The starting design is an 89-residue helical minibinder set against the bacterial heat shock protein HspR.

Target sequence: MCDYDEPLYLISVVAKILGVHPQTLRQYEKEGLIEPSRTDGKMRLYSQRDMDKIKTILRLTRDMGVNLAGVDIILRLKEKLDELDNLNKELQDALHKHSKNTKTPTKNLNTPTNFYELILFKK

Starting binder sequence: SPEIKEIKKILRRALKAAKKLFEGLSDSQRKAADLLTDMVEETFKKAEATENEYIQEKYLELIALTIALLFALAAYYKKEEKKKKKKNN

Structure prediction before any mutation:
């Protein structure tokens, strides 16, 4: 139904779904860990991407004892990895298109799945 | 390239050294190390599968940064353990 990046959820809904106090979500925004969209009336709206990011922050802090500075670094490293995976895919696609004749299977090394689910549940 | 091969060798030694710093820490703290180690290993696989040397070097750069984070986390966790022992004394 929803686009992954479409901002749909109010702070109260996010807090209820994820079991977190709304002030915690405001703290994450203040620290630059999340950047929810704003309505015309300046109300915060969260996307599914924002929800998954908050879930990751909660796992790093509550389950692993990582402080917020460490969480910021981890999230930035993940973002850079995702960007690099996308760039690699784009270069592979461009080389395939330019070559015309290559039937080399497109290797999609960039997985759009939740990174922590992949790592934790992979064999 | 011989330069990339040497960089990979250095990075694997650094990863091994960083992992040793987590021995003796709690299960939850080692879980953080396991998460970052898995990220490093998967990124090594991507770097090895990549034919573009620029992209390969960028993957190795991310590996180096992730290993640096492992060292920093180990230091942070050991500092927290010293605080607990100091309170108990």
């Amino acid at each position: 139904m929803c686009d992954y990046d479409e901002p749909l959820y109010l702070i109260s809904v996010v807090a209820k779904i994820l079991g977190v106090h709304p002030q915690t979500l405001r703290q994450y925004e203040k620290e630059g860990l999340i950047e929810p969209s704003r309505t015309d009336g300046k109300m915060r709206l969260y996307s599914q991407r924002d929800m998954d990011k908050i879930k990751t922050i909660l796992r790093l802090t509550r389950d692993m004892g990582v402080n917020l500075a460490g969480v910021d670094i981890i999230l930035r490293l993940k973002e850079k990895l995702d960007e690099l995976d996308n760039l690699n895919k784009e270069l592979q696609d461009a080389l395939h298109k330019h070559s015309k004749n290559t039937k080399t299977p497109t290797k999609n090394l960039n997985t759009p799945t939740n990174f922590y689910e992949l790592i934790l549940f992979k064999k | 390239s011989p330069e990339i091969k040497e960089i990979k060798k250095i990075l694997r030694r650094a990863l091994k050294a960083a992992k040793k710093l987590f021995e003796g820490l709690s299960d939850s703290q080692r879980k953080a190390a396991d998460l970052l180690t898995d990220m490093v290993e998967e990124t090594f696989k991507k770097a090895e599968a990549t034919e573009n040397e620029y992209i390969q070097e960028k993957y190795l750069e991310l590996i180096a940064l992730t290993i640096a984070l492992l060292f920093a986390l180990a230091a942070y966790y050991k500092k927290e353990e010293k605080k607990k022992k100091k309170k108990n004394n």

The binder lies against a largely hydrophobic stretch of HspR. From its second helix, K31, A32 and L35 gather around target M64, M39 meets L77, L81 and F115, and K46 forms a salt bridge with D85. From its third helix, I55, K58, Y59, L62, L65 and L69 follow the target from L91 back to I73, while Y76 and Y77 reach N67 and M64. All structures and outcomes here come from computation, with nothing measured by experiment. Each candidate is made from, and compared with, the best design so far, called the incumbent.

The first candidate combines D38V, T43I, L65V and T66M. Binder D38 has no lasting contact, T43 grazes target L81, L65 rests on L77, and T66 brushes that same leucine. Together the mutations are predicted to be detrimental to binding. V38 stays clear, I43 packs on L81, and V65 and M66 meet L77, but binder M39 loses both L77 and L81. The new side chains may simply displace existing packing.

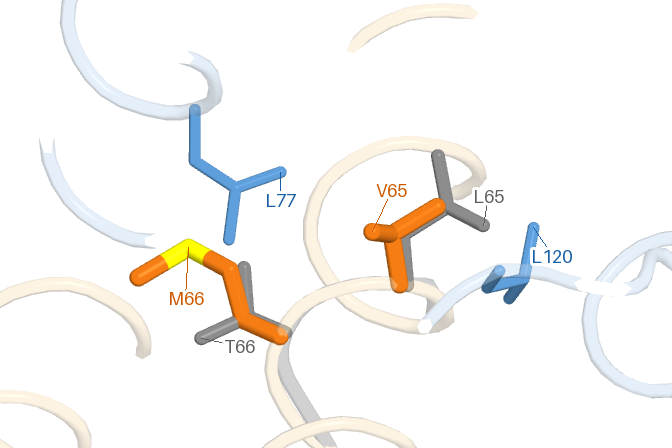
L65V and T66M by target L77 and L120, with the old binder laid onto the new pose (old side chains gray, new ones orange, target residues blue). Throughout, dashed lines are the polar contacts of just the one model drawn; the text follows the consensus of the predictions, so the two can differ.

K31M replaces a lysine that leans on target M64. The variant's predicted affinity comes out about even with the incumbent's. Methionine keeps the contact, suggesting that lysine's hydrocarbon stem already does the job.

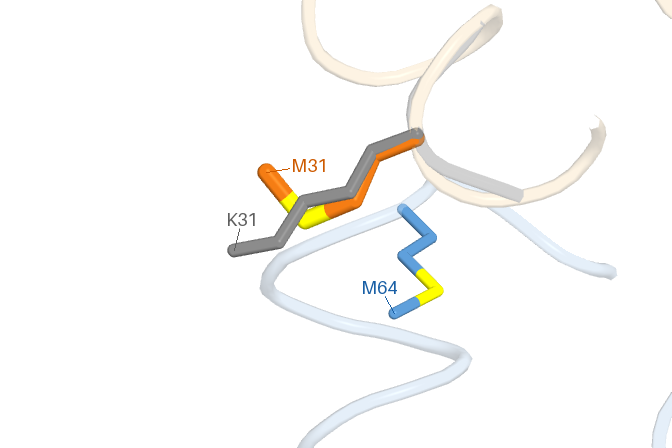
K31M beside target M64, with the old binder laid onto the new pose.

Next, A32W enlarges the alanine against target M64, while M39V shortens the side chain touching L77, L81 and F115. The binder's modelled grip is greatly loosened. No reliable pose emerges. Tryptophan may be too large and valine too short, but their effects cannot be separated.

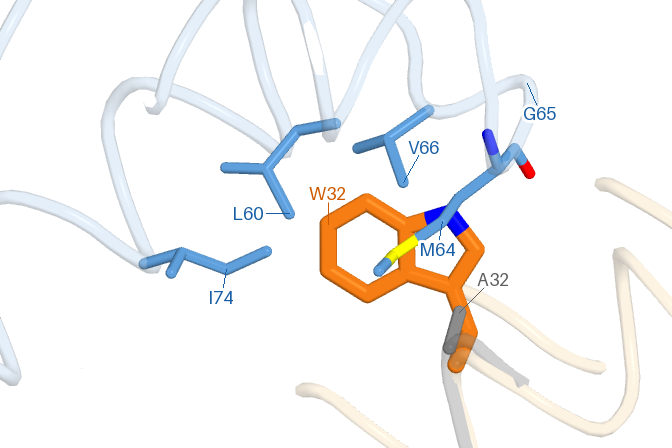
A32W, laid onto the earlier design's pose, among target L60, M64, G65, V66 and I74.

A32E changes only that alanine against target M64. It is predicted to be highly detrimental, and the binder cannot be placed with confidence. Glutamate probably brings both bulk and an unpaired charge into a tight, nonpolar space.

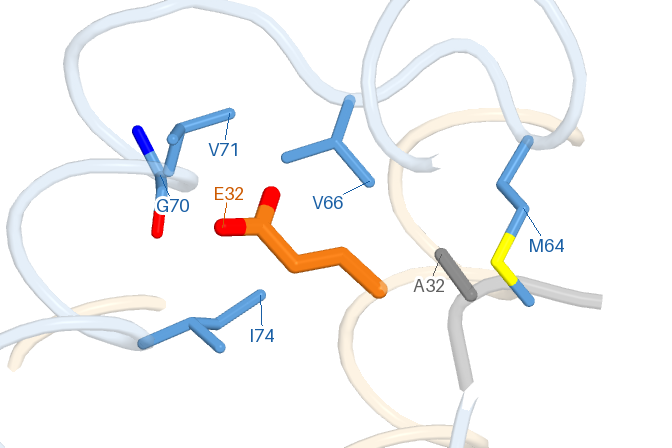
A32E with target M64, V66, G70, V71 and I74.

A32F puts a ring at the same M64 contact, and K46E reverses the charge paired with target D85. Predicted affinity falls far behind the incumbent's, with no convincing complex. Glutamate could repel D85, but every larger residue tried at binder position 32 has accompanied a steep loss, so crowding alone could account for this.

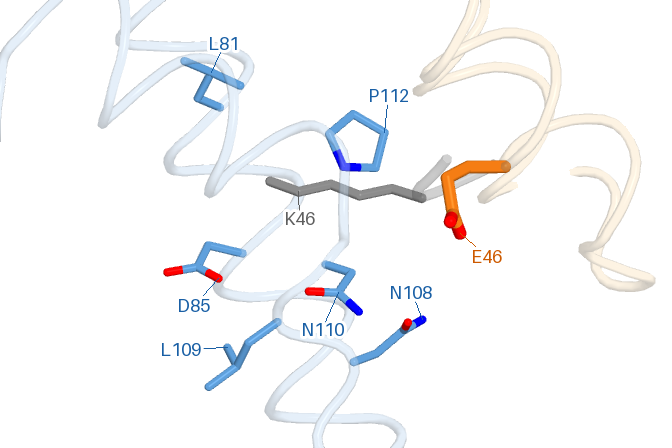
K46E with target L81, D85, L109 and neighbouring residues.

Another candidate carries K8D, S28P, M39F and Y77M. Binder K8 has no regular partner, S28 skims target D63 and M64, M39 sits on L77, L81 and F115, and Y77 hydrogen-bonds to the M64 backbone. The modelled hold becomes much weaker and the pose uncertain. Proline might disturb the helix, or phenylalanine crowd the interface, but no single mutation can be blamed.

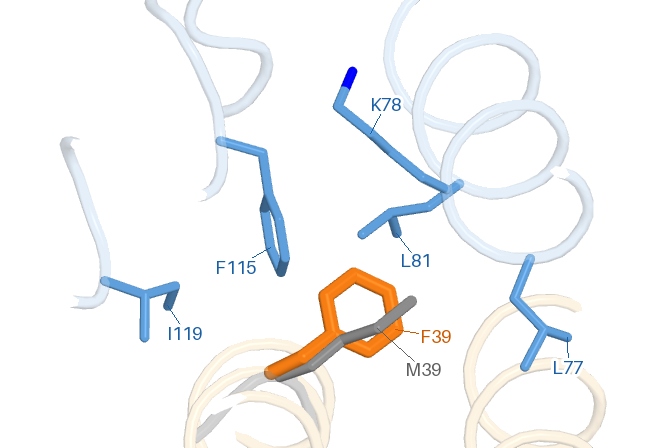
M39F, laid onto the earlier design's pose, near target L77, K78, L81, F115 and I119.

L69M swaps the leucine lying on target I73 and I74. The mutation is predicted to be roughly neutral for binding. In a shifted pose, methionine also reaches G70 and L77, while binder L65 loses L77. The gain and loss may cancel.

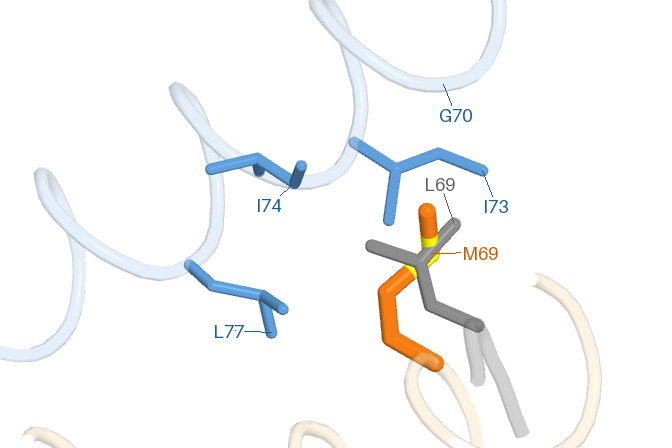
L69M with target G70, I73, I74 and L77.

Y59F removes the hydroxyl from a tyrosine that packs on target L81 and L84 and hydrogen-bonds to D85, and L69D puts an acid at the I73 and I74 contact. Computed affinity comes out about level. F59 keeps both leucines without the hydrogen bond, and D69 retains I73 and forms a salt bridge with target R76. The binder shifts, gaining packing around I73 and I74 while losing some at M64, L81 and L84. This rearrangement may compensate for what is removed.

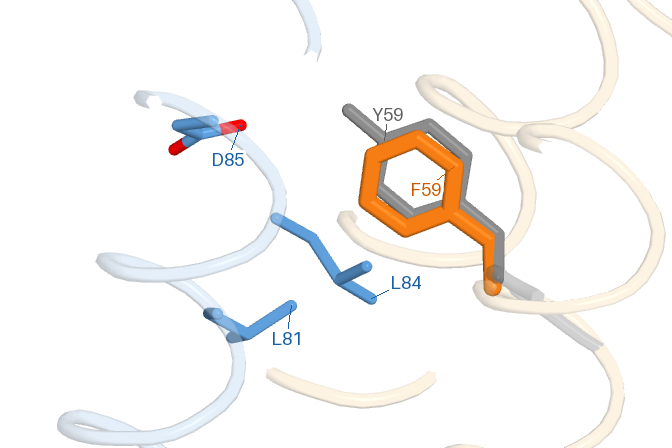
Y59F by target L81, L84 and D85, with the old binder laid onto the new pose.

The binder is next altered by M39L, N52L, Y54E and L69F. M39 touches target L77, L81 and F115, loop residue N52 grazes L91, Y54 has no steady partner, and L69 covers I73 and I74. The predicted grip tightens, making this the incumbent. L52 packs on L91 and Q92, F69 extends to G70, L39 keeps only F115, and E54 makes no lasting contact. As the pose shifts, binder L62 and T66 pick up L77, while L65 loses it and I55 loses L84. Broader hydrophobic coverage is a plausible cause, though the credit belongs to the set.

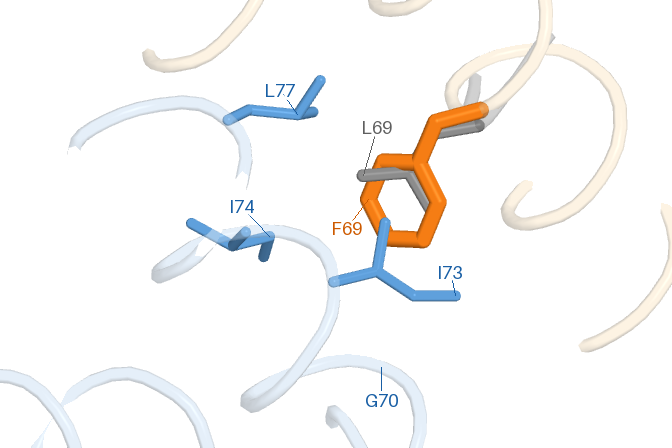
L69F with target G70, I73, I74 and L77.

Y59E replaces the tyrosine that sits on target L81 and L84 and bonds to D85. It is predicted to harm binding severely, leaving no trustworthy pose. Glutamate removes the ring from the leucines and brings a negative charge near D85. Since phenylalanine was tolerated, albeit alongside another mutation, the ring probably matters more than the hydroxyl.

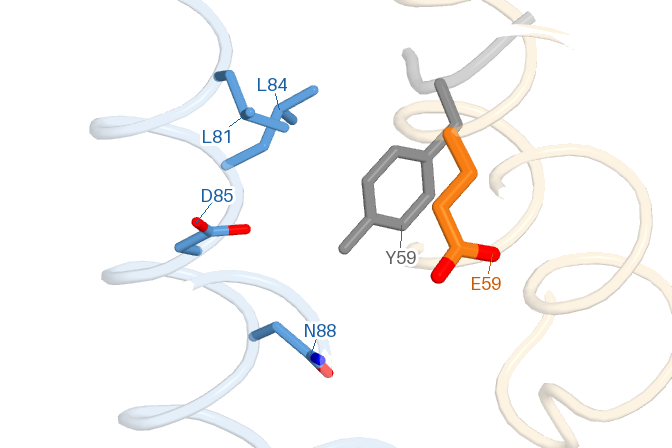
Y59E with target L81, L84, D85 and N88.

Y76V trims the tyrosine resting on target N67. Expected affinity is about even with the incumbent's. The pose moves and valine finds no steady partner, so this contact seems to contribute little.

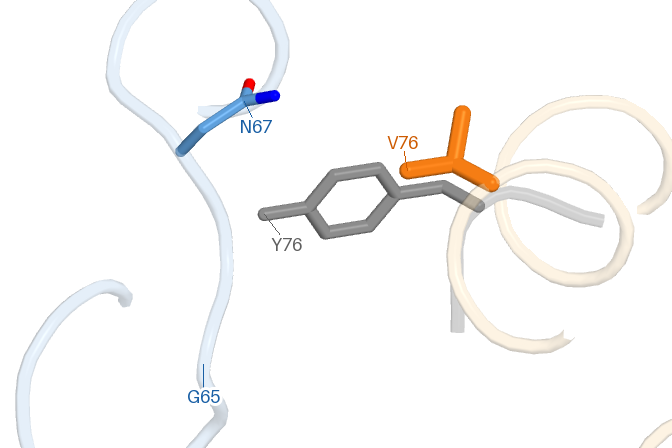
Y76V near target G65 and N67.

Q29Y and Y76L change a glutamine that brushes target M64 and, again, the tyrosine on N67. The modelled grip stays much as it was. Y29 only skims M64 and G65, and L76 hardly reaches N67. Binder S28 gains M64 and Y77 gains G65, but A32 loses M64, apparently an even exchange.

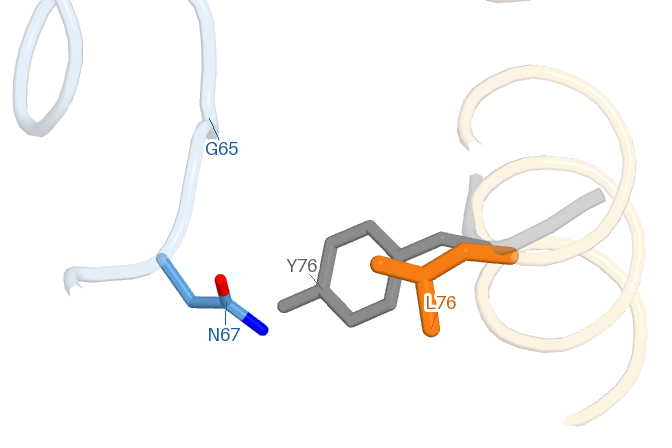
Y76L near target G65 and N67.

Q29H and Y77M alter the glutamine grazing target M64 and the tyrosine bonded to its backbone. The pair is predicted to benefit binding and is carried forward. H29 packs on G65 and binder S28 settles against M64, while M77 gives up the hydrogen bond and lightly touches M64, G65 and V66. A closer fit around this target loop may explain the gain, but neither mutation is tested alone.

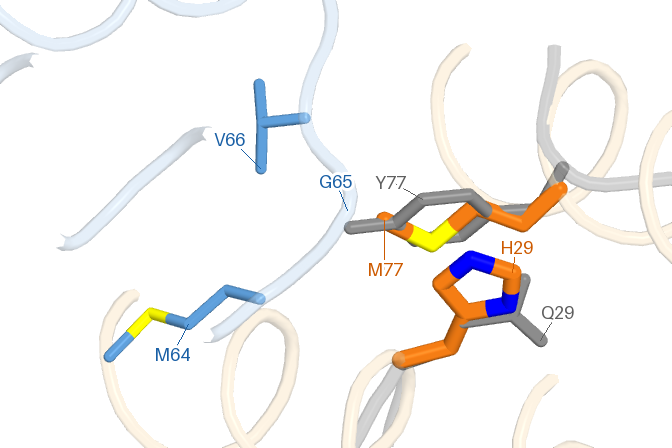
Y77M and Q29H with target M64, G65 and V66.

L39Q and F69H make two hydrophobic positions polar. In this incumbent, L39 just reaches target L81, and F69 spans G70, I73, I74 and L77. Predicted affinity comes out far behind, and no dependable pose is found. Burying polar groups without partners is a likely cost. Aspartate was tolerated at position 69 in an earlier design, but it had R76 to pair with.

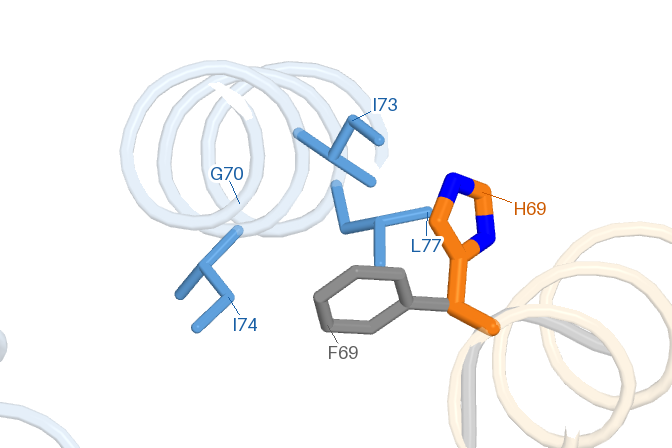
F69H, laid onto the earlier design's pose, by target G70, I73, I74 and L77.

L35Y changes a leucine packed on target M64 and I119. The modelled grip tightens, and this candidate becomes the incumbent. Tyrosine lies on L60 and M64 and hydrogen-bonds to K78. With the accompanying shift, binder L36 gains I74, L39 gains K78 and Y76 hydrogen-bonds to N67, though A32 loses M64. Tyrosine likely suits this spot because its ring covers nonpolar surface while its hydroxyl finds a polar partner.

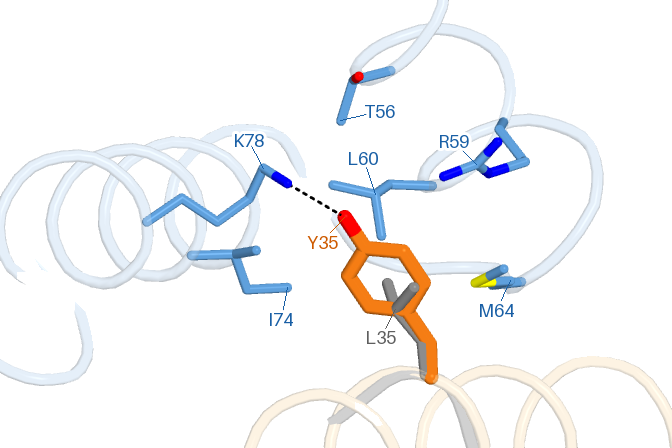
L35Y among target T56, R59, L60, M64, I74 and K78, with the old binder laid onto the new pose.

L65E replaces a leucine that now only brushes target L77 and L120. It is predicted to be about neutral for binding. The pose adjusts and glutamate forms a salt bridge with K80, which perhaps just repays the cost of shedding water around the charges.

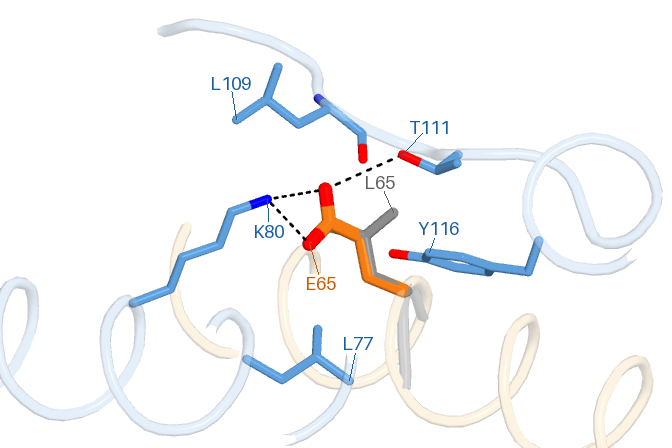
L65E by target L77, K80, L109, T111 and Y116, with the old binder laid onto the new pose.

E42H and L73K change a glutamate that grazes target L81 and a leucine with no persistent target contact. Computed affinity drops far behind the incumbent's, and the binder's placement becomes unreliable. The earlier contacts do not explain this, though L73 might support the binder's own fold.

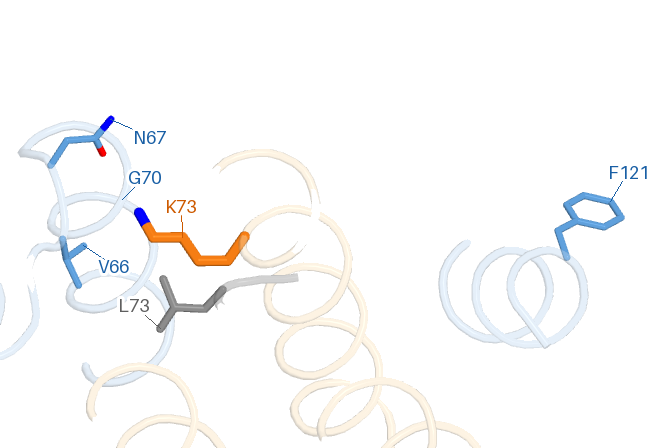
L73K near target V66, N67, G70 and F121.

The best design overall is the L35Y candidate, which also carries Q29H, M39L, N52L, Y54E, L69F and Y77M. It has a confidently modelled interface and is predicted to bind far better than the start.

Final binder sequence: SPEIKEIKKILRRALKAAKKLFEGLSDSHRKAADYLTDLVEETFKKAEATELEEIQEKYLELIALTIAFLFALAAYMKKEEKKKKKKNN

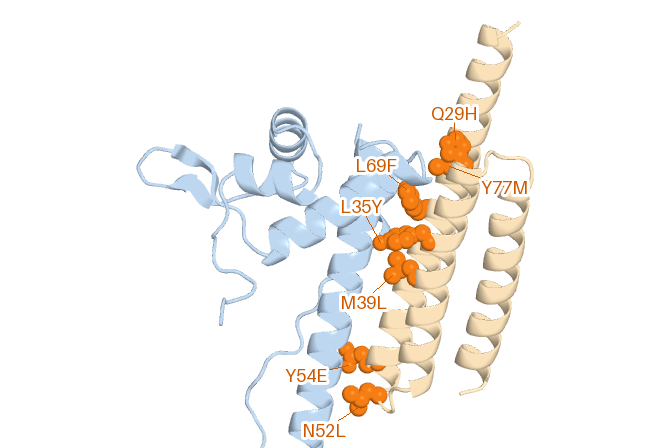
The final complex, with the target pale blue, the binder pale orange and side chains that differ from the start as orange spheres.

For this target, the predictions favor a continuous hydrophobic face running from HspR's L60 and M64, past I73, I74, L77, L81 and L84, to L91. On the binder, the clearest preferences are tyrosine at 35, to cover L60 and M64 and bond to K78, an aromatic ring at 59 over L81 and L84, and a small residue at 32. Phenylalanine at 69, leucines at 39 and 52, and histidine at 29 with methionine at 77 are favored as groups. Binder L36, T43, I55, K58, L62 and T66 complete the packing, while K46 and Y59 pair with target D85, and S28 and T50 hydrogen-bond to the D63 backbone and N88. Binder positions 31, 65 and 76 appear more forgiving.

The predictions argue against bulk or charge at binder position 32 and an acid at 59. More tentatively, they discourage reversing the charge at 46, making 39 and 69 polar together, and combining E42H with L73K. Polar groups seem best tolerated where HspR offers them a partner, and even then a new salt bridge need not improve predicted affinity.